Designing a nanobody against a TIGR00266 family protein from Halobacteriales

Target sequence: MRYTIDKRPSYAVLELELAEGEEIETKPGAMMTQSAGIENETSIGGDDGVMGMAKRAMSDERGLIENTYYATDDDAEVTLVPDHPGDITAINVSERGPIRSQSGSLLAWEPLVERSTEMNNRSNLFSSGELTVLGISGQGMAFVSSYGSMYEQQVTPGEPLTVDEDHLVAWSAGLSMDRRKDGSIKSTMLGGEGFVTEFSGEGHVWLQTRNPLTLMSGGTEHEDDDGAGGPSVDDFI

Starting nanobody, numbered sequentially along the chain: DVQLQASGGGSVQAGGSLRLSCVASQNISTFNSMGWYRQVPGSQRERVALIRGDRTTYAGSVEGRFTISRDNAKNSIYLQMNNLKPEDSAVYYCRALGKGLYWGQGTQVTVSS

Structure prediction before any mutation:
């Protein structure tokens, strides 16, 4: 599989070239275009059972449902897009080790990459009560999206990093986390409480240069969606 | 035209074991990947295990309990299922991807408490 990330950093697209018998998993609704020789199917991936029901009820991305695009010919192409303005980055899970991300950020992944929805004693990291964290492990490439530009920062021993939760996209699973309320007041129109997380240890953190909640507040009204309750990003077109 | 025949399903009590087999009508070394999926009525198919070259991956719910393996000489893949739980009850399908996507007929696995 070959890939190109084009139209960076504001409206990035993921262009994939698949050889015959190669495949890519995607979140629902990611496909923009496909050439002849690309076919697809839908399946459930990640955790299942009692926890699977709870995870689906808590996630609007439907982290258990995935689309598979596969090539029946060489030089078959598929183009994938996030559902929001911003960037895409490739994370090699084979080289970087296991990572965690917000559930809405994972755009596409290779077949040997495994997703799991995580429930823990801490509340959801990215907004009060509604979002879950995906564990991402196994072998191959994972493609994550961001609001605004993607910003990667290394964490080294003795140099902890404090991050505003609304700017957090993904992080190395081996990092230690100390999450707390930052005491600041977010926009009253967006709701929710501000959280910061201190990362320590050795690994990487992937950040987004735009806060999804602030970005959505500049558009037209819309009914409630998971954790936001603000206007759609489509209002900026 | 590729045919996949899945077998080895049945009824077992919780904590028991079963071994599923899938026999292909052609040389399985020609496939890029093969795997096991399961489906409960009214739900989408779930990926259980995938084998691609020398690498394997598993759904989190079965990791450590299930093992996928391949025998090229018998044109077969297997799913060894240990420490079975009632939630493992489903129809299990084998899948192969090469020049096209192929599915076997399902084999029923039923785990009683």
């Amino acid at each position: 599989m070959r890939y190109t990330i084009d139209k960076r950093p504001s409206y990035a697209v993921l262009e994939l070239e698949l050889a015959e018998g190669e495949e890519i998993e995607t979140k629902p609704g990611a496909m923009m275009t496909q050439s002849a020789g690309i076919e697809n199917e839908t399946s459930i991936g990640g955790d299942d059972g009692v926890m699977g029901m709870a995870k689906r009820a808590m996630s609007d991305e439907r982290g258990l449902i995935e689309n598979t695009y596969y090539a029946t010919d060489d030089d078959a192409e598929v183009t994938l897009v996030p559902d929001h303005p911003g960037d895409i980055t490739a994370i090699n899970v084979s080289e970087r080790g296991p990572i965690r991300s917000q559930s809405g950020s994972l755009l596409a992944w290779e077949p040997l990459v495994e997703r799991s929805t995580e429930m823990n004693n801490r509340s959801n990291l990215f907004s009060s009560g509604e979002l879950t964290v995906l564990g991402i492990s196994g072998q191959g490439m994972a493609f994550v999206s961001s609001y605004g530009s993607m910003y990667e920062q290394q964490v080294t021993p003795g140099e902890p990093l404090t991050v505003d939760e609304d700017h957090l996209v993904a992080w190395s699973a081996g990092l230690s986390m100390d999450r707390r309320k930052d005491g600041s007041i977010k926009s009253t129109m967006l709701g929710g409480e501000g959280f910061v997380t201190e990362f320590s240890g050795e690994g990487h953190v992937w950040l987004q240069t735009r806060n999804p909640l602030t970005l959505m507040s500049g558009g037209t009204e819309h009914e409630d969606d998971d954790g936001a309750g603000g206007p759609s990003v489509d209002d900026f077109i | 035209d590729v045919q996949l025949q899945a077998s080895g399903g049945g009824s077992v009590q919780a904590g028991g074991s079963l071994r599923l087999s899938c026999v292909a009508s052609q040389n399985i070394s020609t496939f890029n990947s093969m795997g096991w999926y399961r489906q409960v009525p009214g739900s989408q198919r779930e990926r259980v295990a995938l084998i691609r070259g020398d690498r394997t991956t598993y759904a989190g719910s079965v990791e450590g309990r299930f093992t996928i393996s391949r025998d090229n000489a018998k044109n077969s893949i297997y799913l060894q299922m240990n420490n079975l739980k009632p939630e493992d009850s489903a129809v299990y399908y084998c899948r192969a991807l090469g020049k096209g996507l192929y599915w076997g007929q399902g084999t029923q696995v039923t785990v009683s408490s």

All structures and effects described here come from a structure prediction model, and real binding may differ.

Round 1. With N32D in CDR1 and L101A in CDR3, computed binding goes down. The model cannot place either the starting nanobody or this variant reliably on the target, so no contact explains the difference. Both changes are dropped.

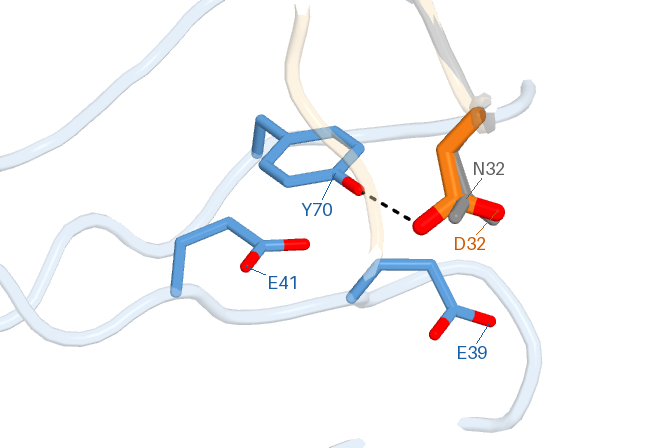
N32D near target Glu39, Glu41 and Tyr70, with the old binder laid onto the new pose, the old side chain in gray, the new in orange and target residues in blue. Each close-up shows one of several predicted models, with close polar atoms joined by dashes; some don't hold up in repeat predictions, and the text doesn't count them.

Round 2. L97S, in CDR3, scores below the starting design. A hydrophobic side chain gives way to a small polar one, but with both placements uncertain, the cause cannot be traced. The starting design is kept.

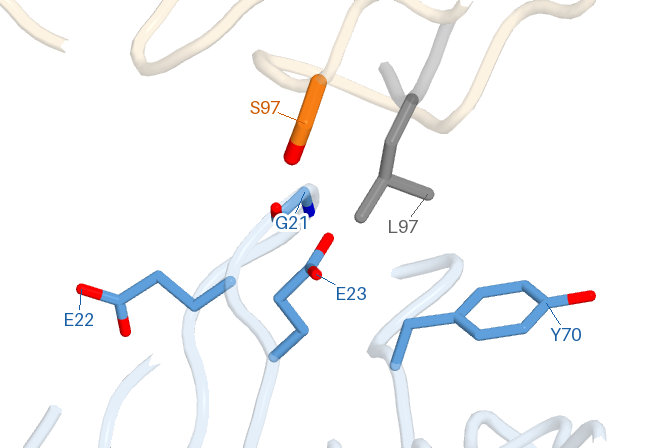
L97S with target Gly21, Glu22, Glu23 and Tyr70.

Round 3. R52E and T57S, both in CDR2, increase predicted affinity greatly. The nanobody now docks in a defined position. Its Glu52 rests against target Leu112, while its Ser57 hydrogen-bonds to the backbone of target Pro111 and touches Leu112 and Glu114. Removing an arginine is not an obvious gain on this glutamate-rich surface, and neither change can be credited alone. The pair becomes the best design so far.

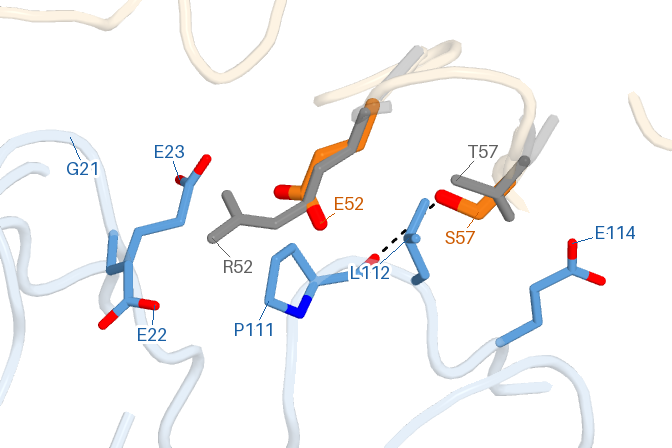
R52E and T57S with target Pro111, Leu112, Glu114 and nearby residues.

Round 4. L97F and G98N in CDR3 give what is expected to be a much weaker binder. Binder Leu97 had nestled against target Gly21, Glu23 and Tyr70, and binder Gly98 had made a backbone hydrogen bond with target Gly21. The variant has no reliable placement, perhaps because larger side chains crowd this close approach. It is set aside.

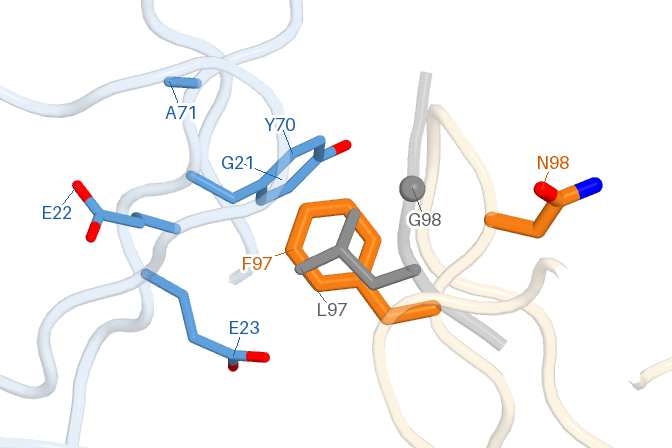
L97F and G98N with target Gly21, Glu23, Tyr70 and Ala71.

Round 5. Combining E52H with L97F sends computed binding sharply down. The docking becomes uncertain, and with it the contacts of binder Glu52 with target Leu112 and binder Leu97 with target Gly21, Glu23 and Tyr70. Phe97 is common to this round and the previous one, which casts suspicion on the ring without isolating it. Neither change is kept.

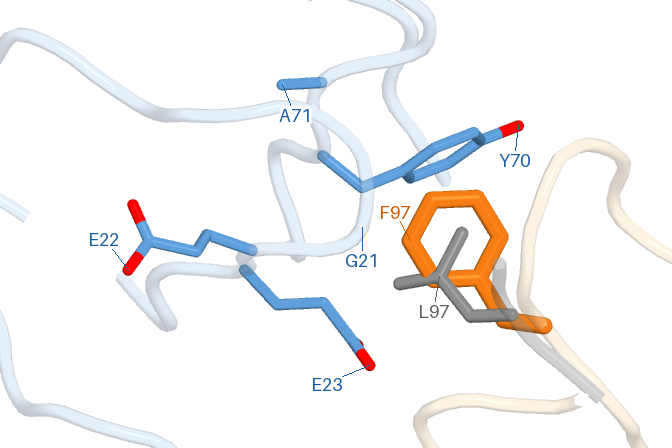
L97F with target Gly21, Glu23, Tyr70 and Ala71.

Round 6. L50F, in CDR2, is expected to help. The leucine reached only target Pro111, whereas the phenylalanine spans Glu23, Pro111 and Leu112. The nanobody shifts, and its Arg47 loses a salt bridge to target Glu23. Broader coverage of the nonpolar proline and leucine probably outweighs that loss. Phe50 joins the best design so far.

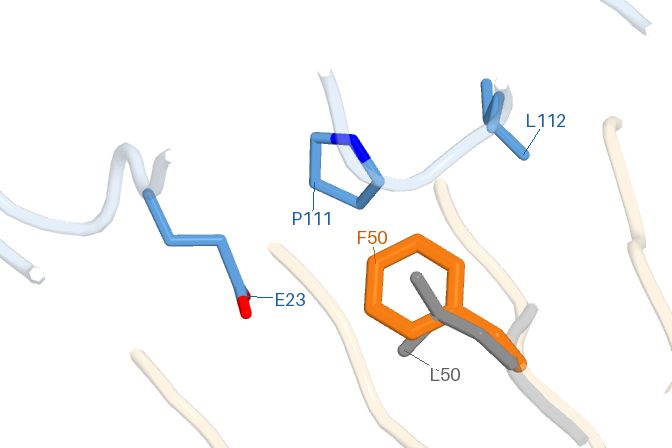
L50F with target Glu23, Pro111 and Leu112.

Round 7. T56S and S57T in CDR2 leave predicted affinity about level. Binder Thr56 only grazed target Leu112 and Glu114, and the serine grazes just Leu112. Binder Thr57 hydrogen-bonds to target Glu114, which Ser57 had simply leaned against. Either small hydroxyl side chain seems acceptable at these positions, hinting that R52E mattered more in round 3. The changes are not adopted.

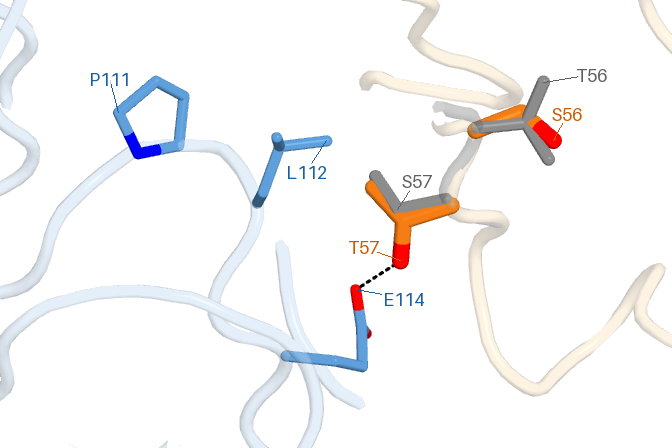
T56S and S57T with target Pro111, Leu112 and Glu114.

Round 8. The variant with E52I in CDR2 and R95H in CDR3 scores far below the best design so far. Binder Glu52 had only brushed target Leu112, but binder Arg95 had formed salt bridges with target Glu23 and Glu41. Histidine is shorter and mostly uncharged, so losing those bridges is the likelier reason the model no longer settles on a pose. Both changes are discarded.

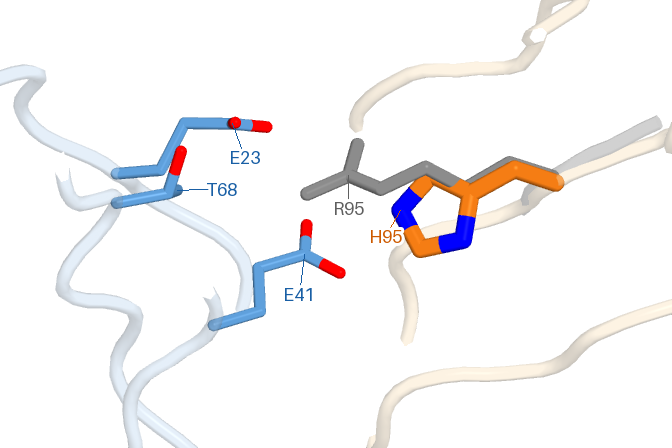
R95H laid onto the earlier design's pose, with target Glu23, Glu41 and Thr68.

Round 9. N32H and F50D are expected to hurt badly. Binder Asn32 had sat against target Gly21, and binder Phe50 had covered target Glu23, Pro111 and Leu112. No dependable pose remains. Aspartate removes the ring and brings negative charge toward Glu23, a plausible cause, although the histidine may contribute. The pair is dropped.

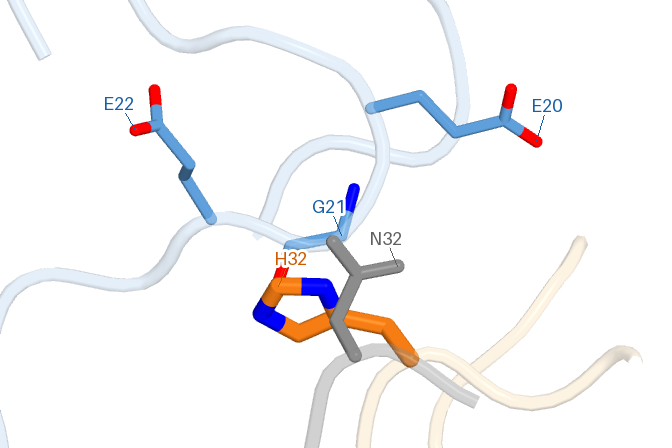
N32H with target Glu20, Gly21 and Glu22.

Round 10. With N32F and F50L, predicted affinity decreases steeply. Binder Phe32 touches target Glu20 as well as Gly21, but binder Leu50 retains only target Leu112. As the nanobody shifts, its Trp103 gains a hydrogen bond to target Glu41, while its Arg95 loses the salt bridge there. Its Gln44 and Arg45 also let go of target Ile44. Round 6 suggests that Leu50 accounts for some of the decline, and Phe32 may add to it. Neither is retained.

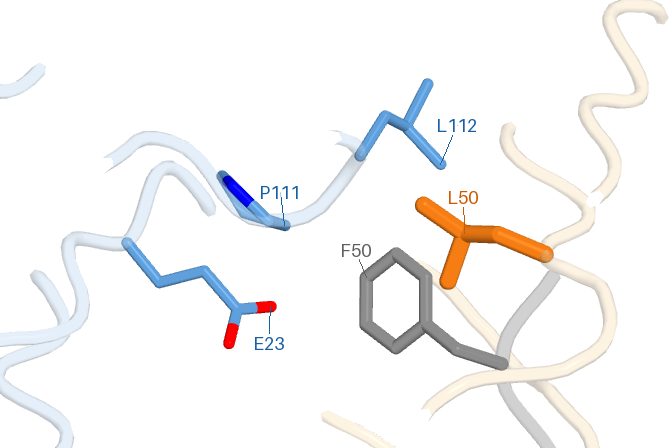
F50L with target Glu23, Pro111 and Leu112.

Round 11. Computed binding goes down a long way with S57P and G98K. Binder Ser57 had lain against target Glu114, and binder Gly98 had shared a backbone hydrogen bond with target Gly21. The variant cannot be placed with confidence. Proline restricts the backbone and replacing glycine removes flexibility, so either could distort its loop. The design stays as it was.

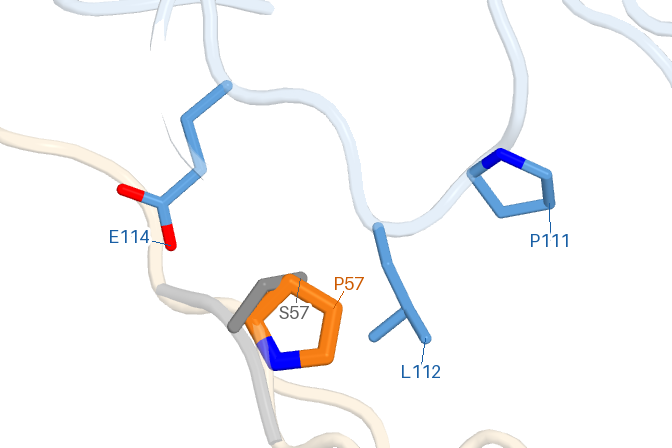
S57P laid onto the earlier design's pose, with target Pro111, Leu112 and Glu114.

Round 12. F50Y and G53D in CDR2 yield what is expected to be a stronger binder. Tyr50 keeps a ring against target Pro111 and Leu112 but no longer lies against Glu23. Binder Arg47 gives up a hydrogen bond to the backbone of target Pro111 and regains its salt bridge with Glu23, which may explain the gain. Binder position 53 makes no consistent target contact before or after, though an indirect effect is possible. Both changes are carried forward.

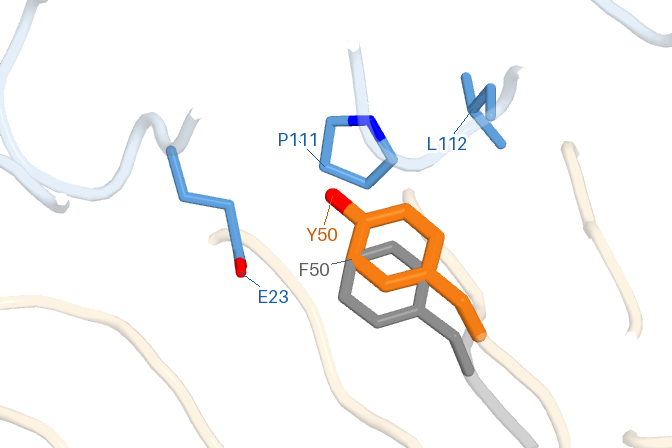
F50Y with target Glu23, Pro111 and Leu112.

Round 13. R95D and L101S in CDR3 decrease predicted affinity severely. Binder Arg95 had bridged target Glu23 and Glu41, which should repel an aspartate. Binder Leu101 had fitted against target Glu41 and Tyr70, and serine offers little nonpolar surface in its place. Either could explain why the docking becomes uncertain, and both are discarded.

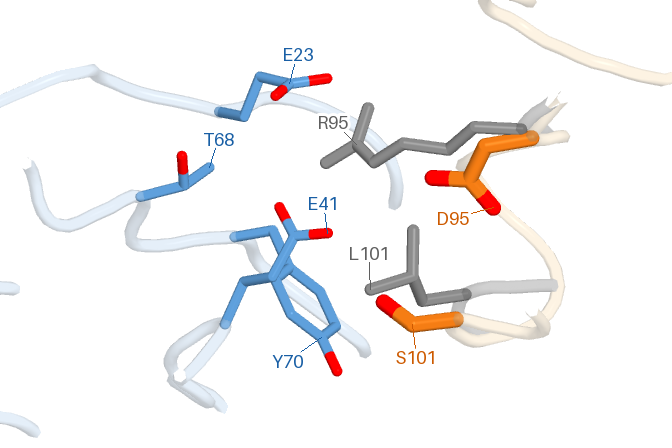
R95D and L101S laid onto the earlier design's pose, with target Glu23, Glu41, Thr68 and Tyr70.

Round 14. Pairing R55F in CDR2 with L101W produces a design that scores far below the best design so far. The model finds no reliable pose to preserve the contacts of binder Arg55 with target Leu112, or binder Leu101 with target Glu41 and Tyr70. Tryptophan may be too bulky for the leucine's place, but the phenylalanine could also be responsible. The pair is not kept.

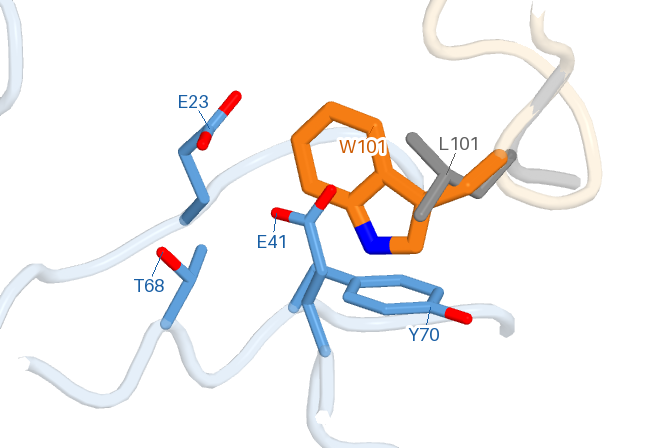
L101W laid onto the earlier design's pose, with target Glu23, Glu41, Thr68 and Tyr70.

Round 15. R55L leaves computed binding essentially unchanged. Like the arginine, the leucine lies against target Leu112, and it also reaches Gln139. Positive charge thus appears dispensable here, with the arginine probably making contact through its hydrocarbon portion. Arg55 stays.

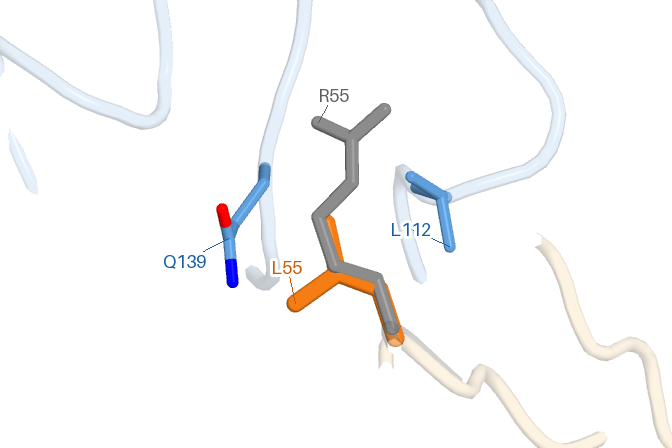
R55L with target Leu112 and Gln139.

Round 16. R55E and G98Y are expected to hurt considerably. Binder Glu55 still touches target Leu112 and adds a hydrogen bond to Gln139. Binder Gly98 had skimmed target Glu20, Gly21 and Ala71, whereas Tyr98 makes no lasting contact. The nanobody moves, and its Arg47 trades the salt bridge with target Glu23 for contact and a backbone hydrogen bond with Pro111. Binder Asn32 and Arg45 lose their hydrogen bonds to the backbone of target Gly21 and Ile44, respectively. Tyrosine may force the shift, though the added negative charge could also matter. Both changes are dropped.

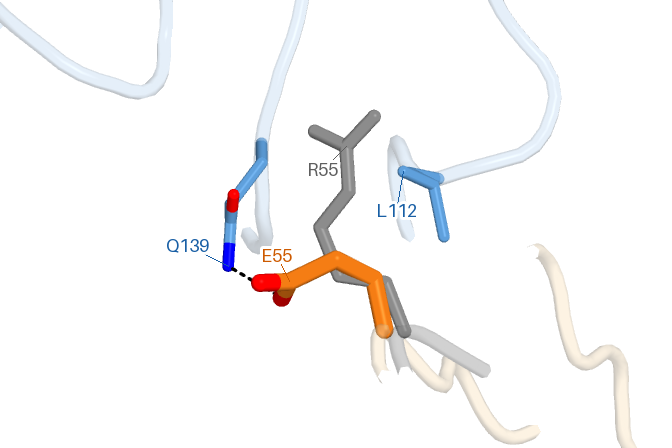
R55E with target Leu112 and Gln139.

The best design overall is that of round 12, carrying L50Y, R52E, G53D and T57S. It has a confidently modelled interface and is predicted to bind far more strongly than the starting nanobody.

Final sequence: DVQLQASGGGSVQAGGSLRLSCVASQNISTFNSMGWYRQVPGSQRERVAYIEDDRTSYAGSVEGRFTISRDNAKNSIYLQMNNLKPEDSAVYYCRALGKGLYWGQGTQVTVSS

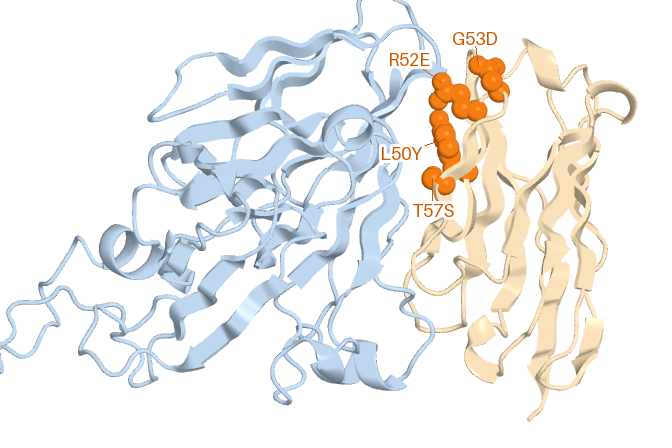
The final complex, with the target in pale blue, the binder in pale orange and side chains that differ from the start as orange spheres.

For this target, the predictions favor positive charge facing its cluster of glutamates. Binder Arg95 pairs with target Glu23 and Glu41, and binder Arg47 with target Glu23 and Glu25. Over target Pro111 and Leu112, they favor an aromatic ring at binder position 50, with a small hydroxyl side chain at 57 and either arginine or leucine at 55. Glu52 belongs to the favored designs, though its contacts do not explain why. Binder leucines at 97 and 101 suit the surface around target Tyr70, while binder Asn32 and Arg45 hold the target backbone at Gly21 and Ile44.

The predictions argue against acidic residues at binder positions 50 and 95, large rings at 32, 97 and 101, proline at 57 and replacement of Gly98. Each of these was tried only alongside another change, so these cautions are less certain than the preference for a ring over leucine at position 50.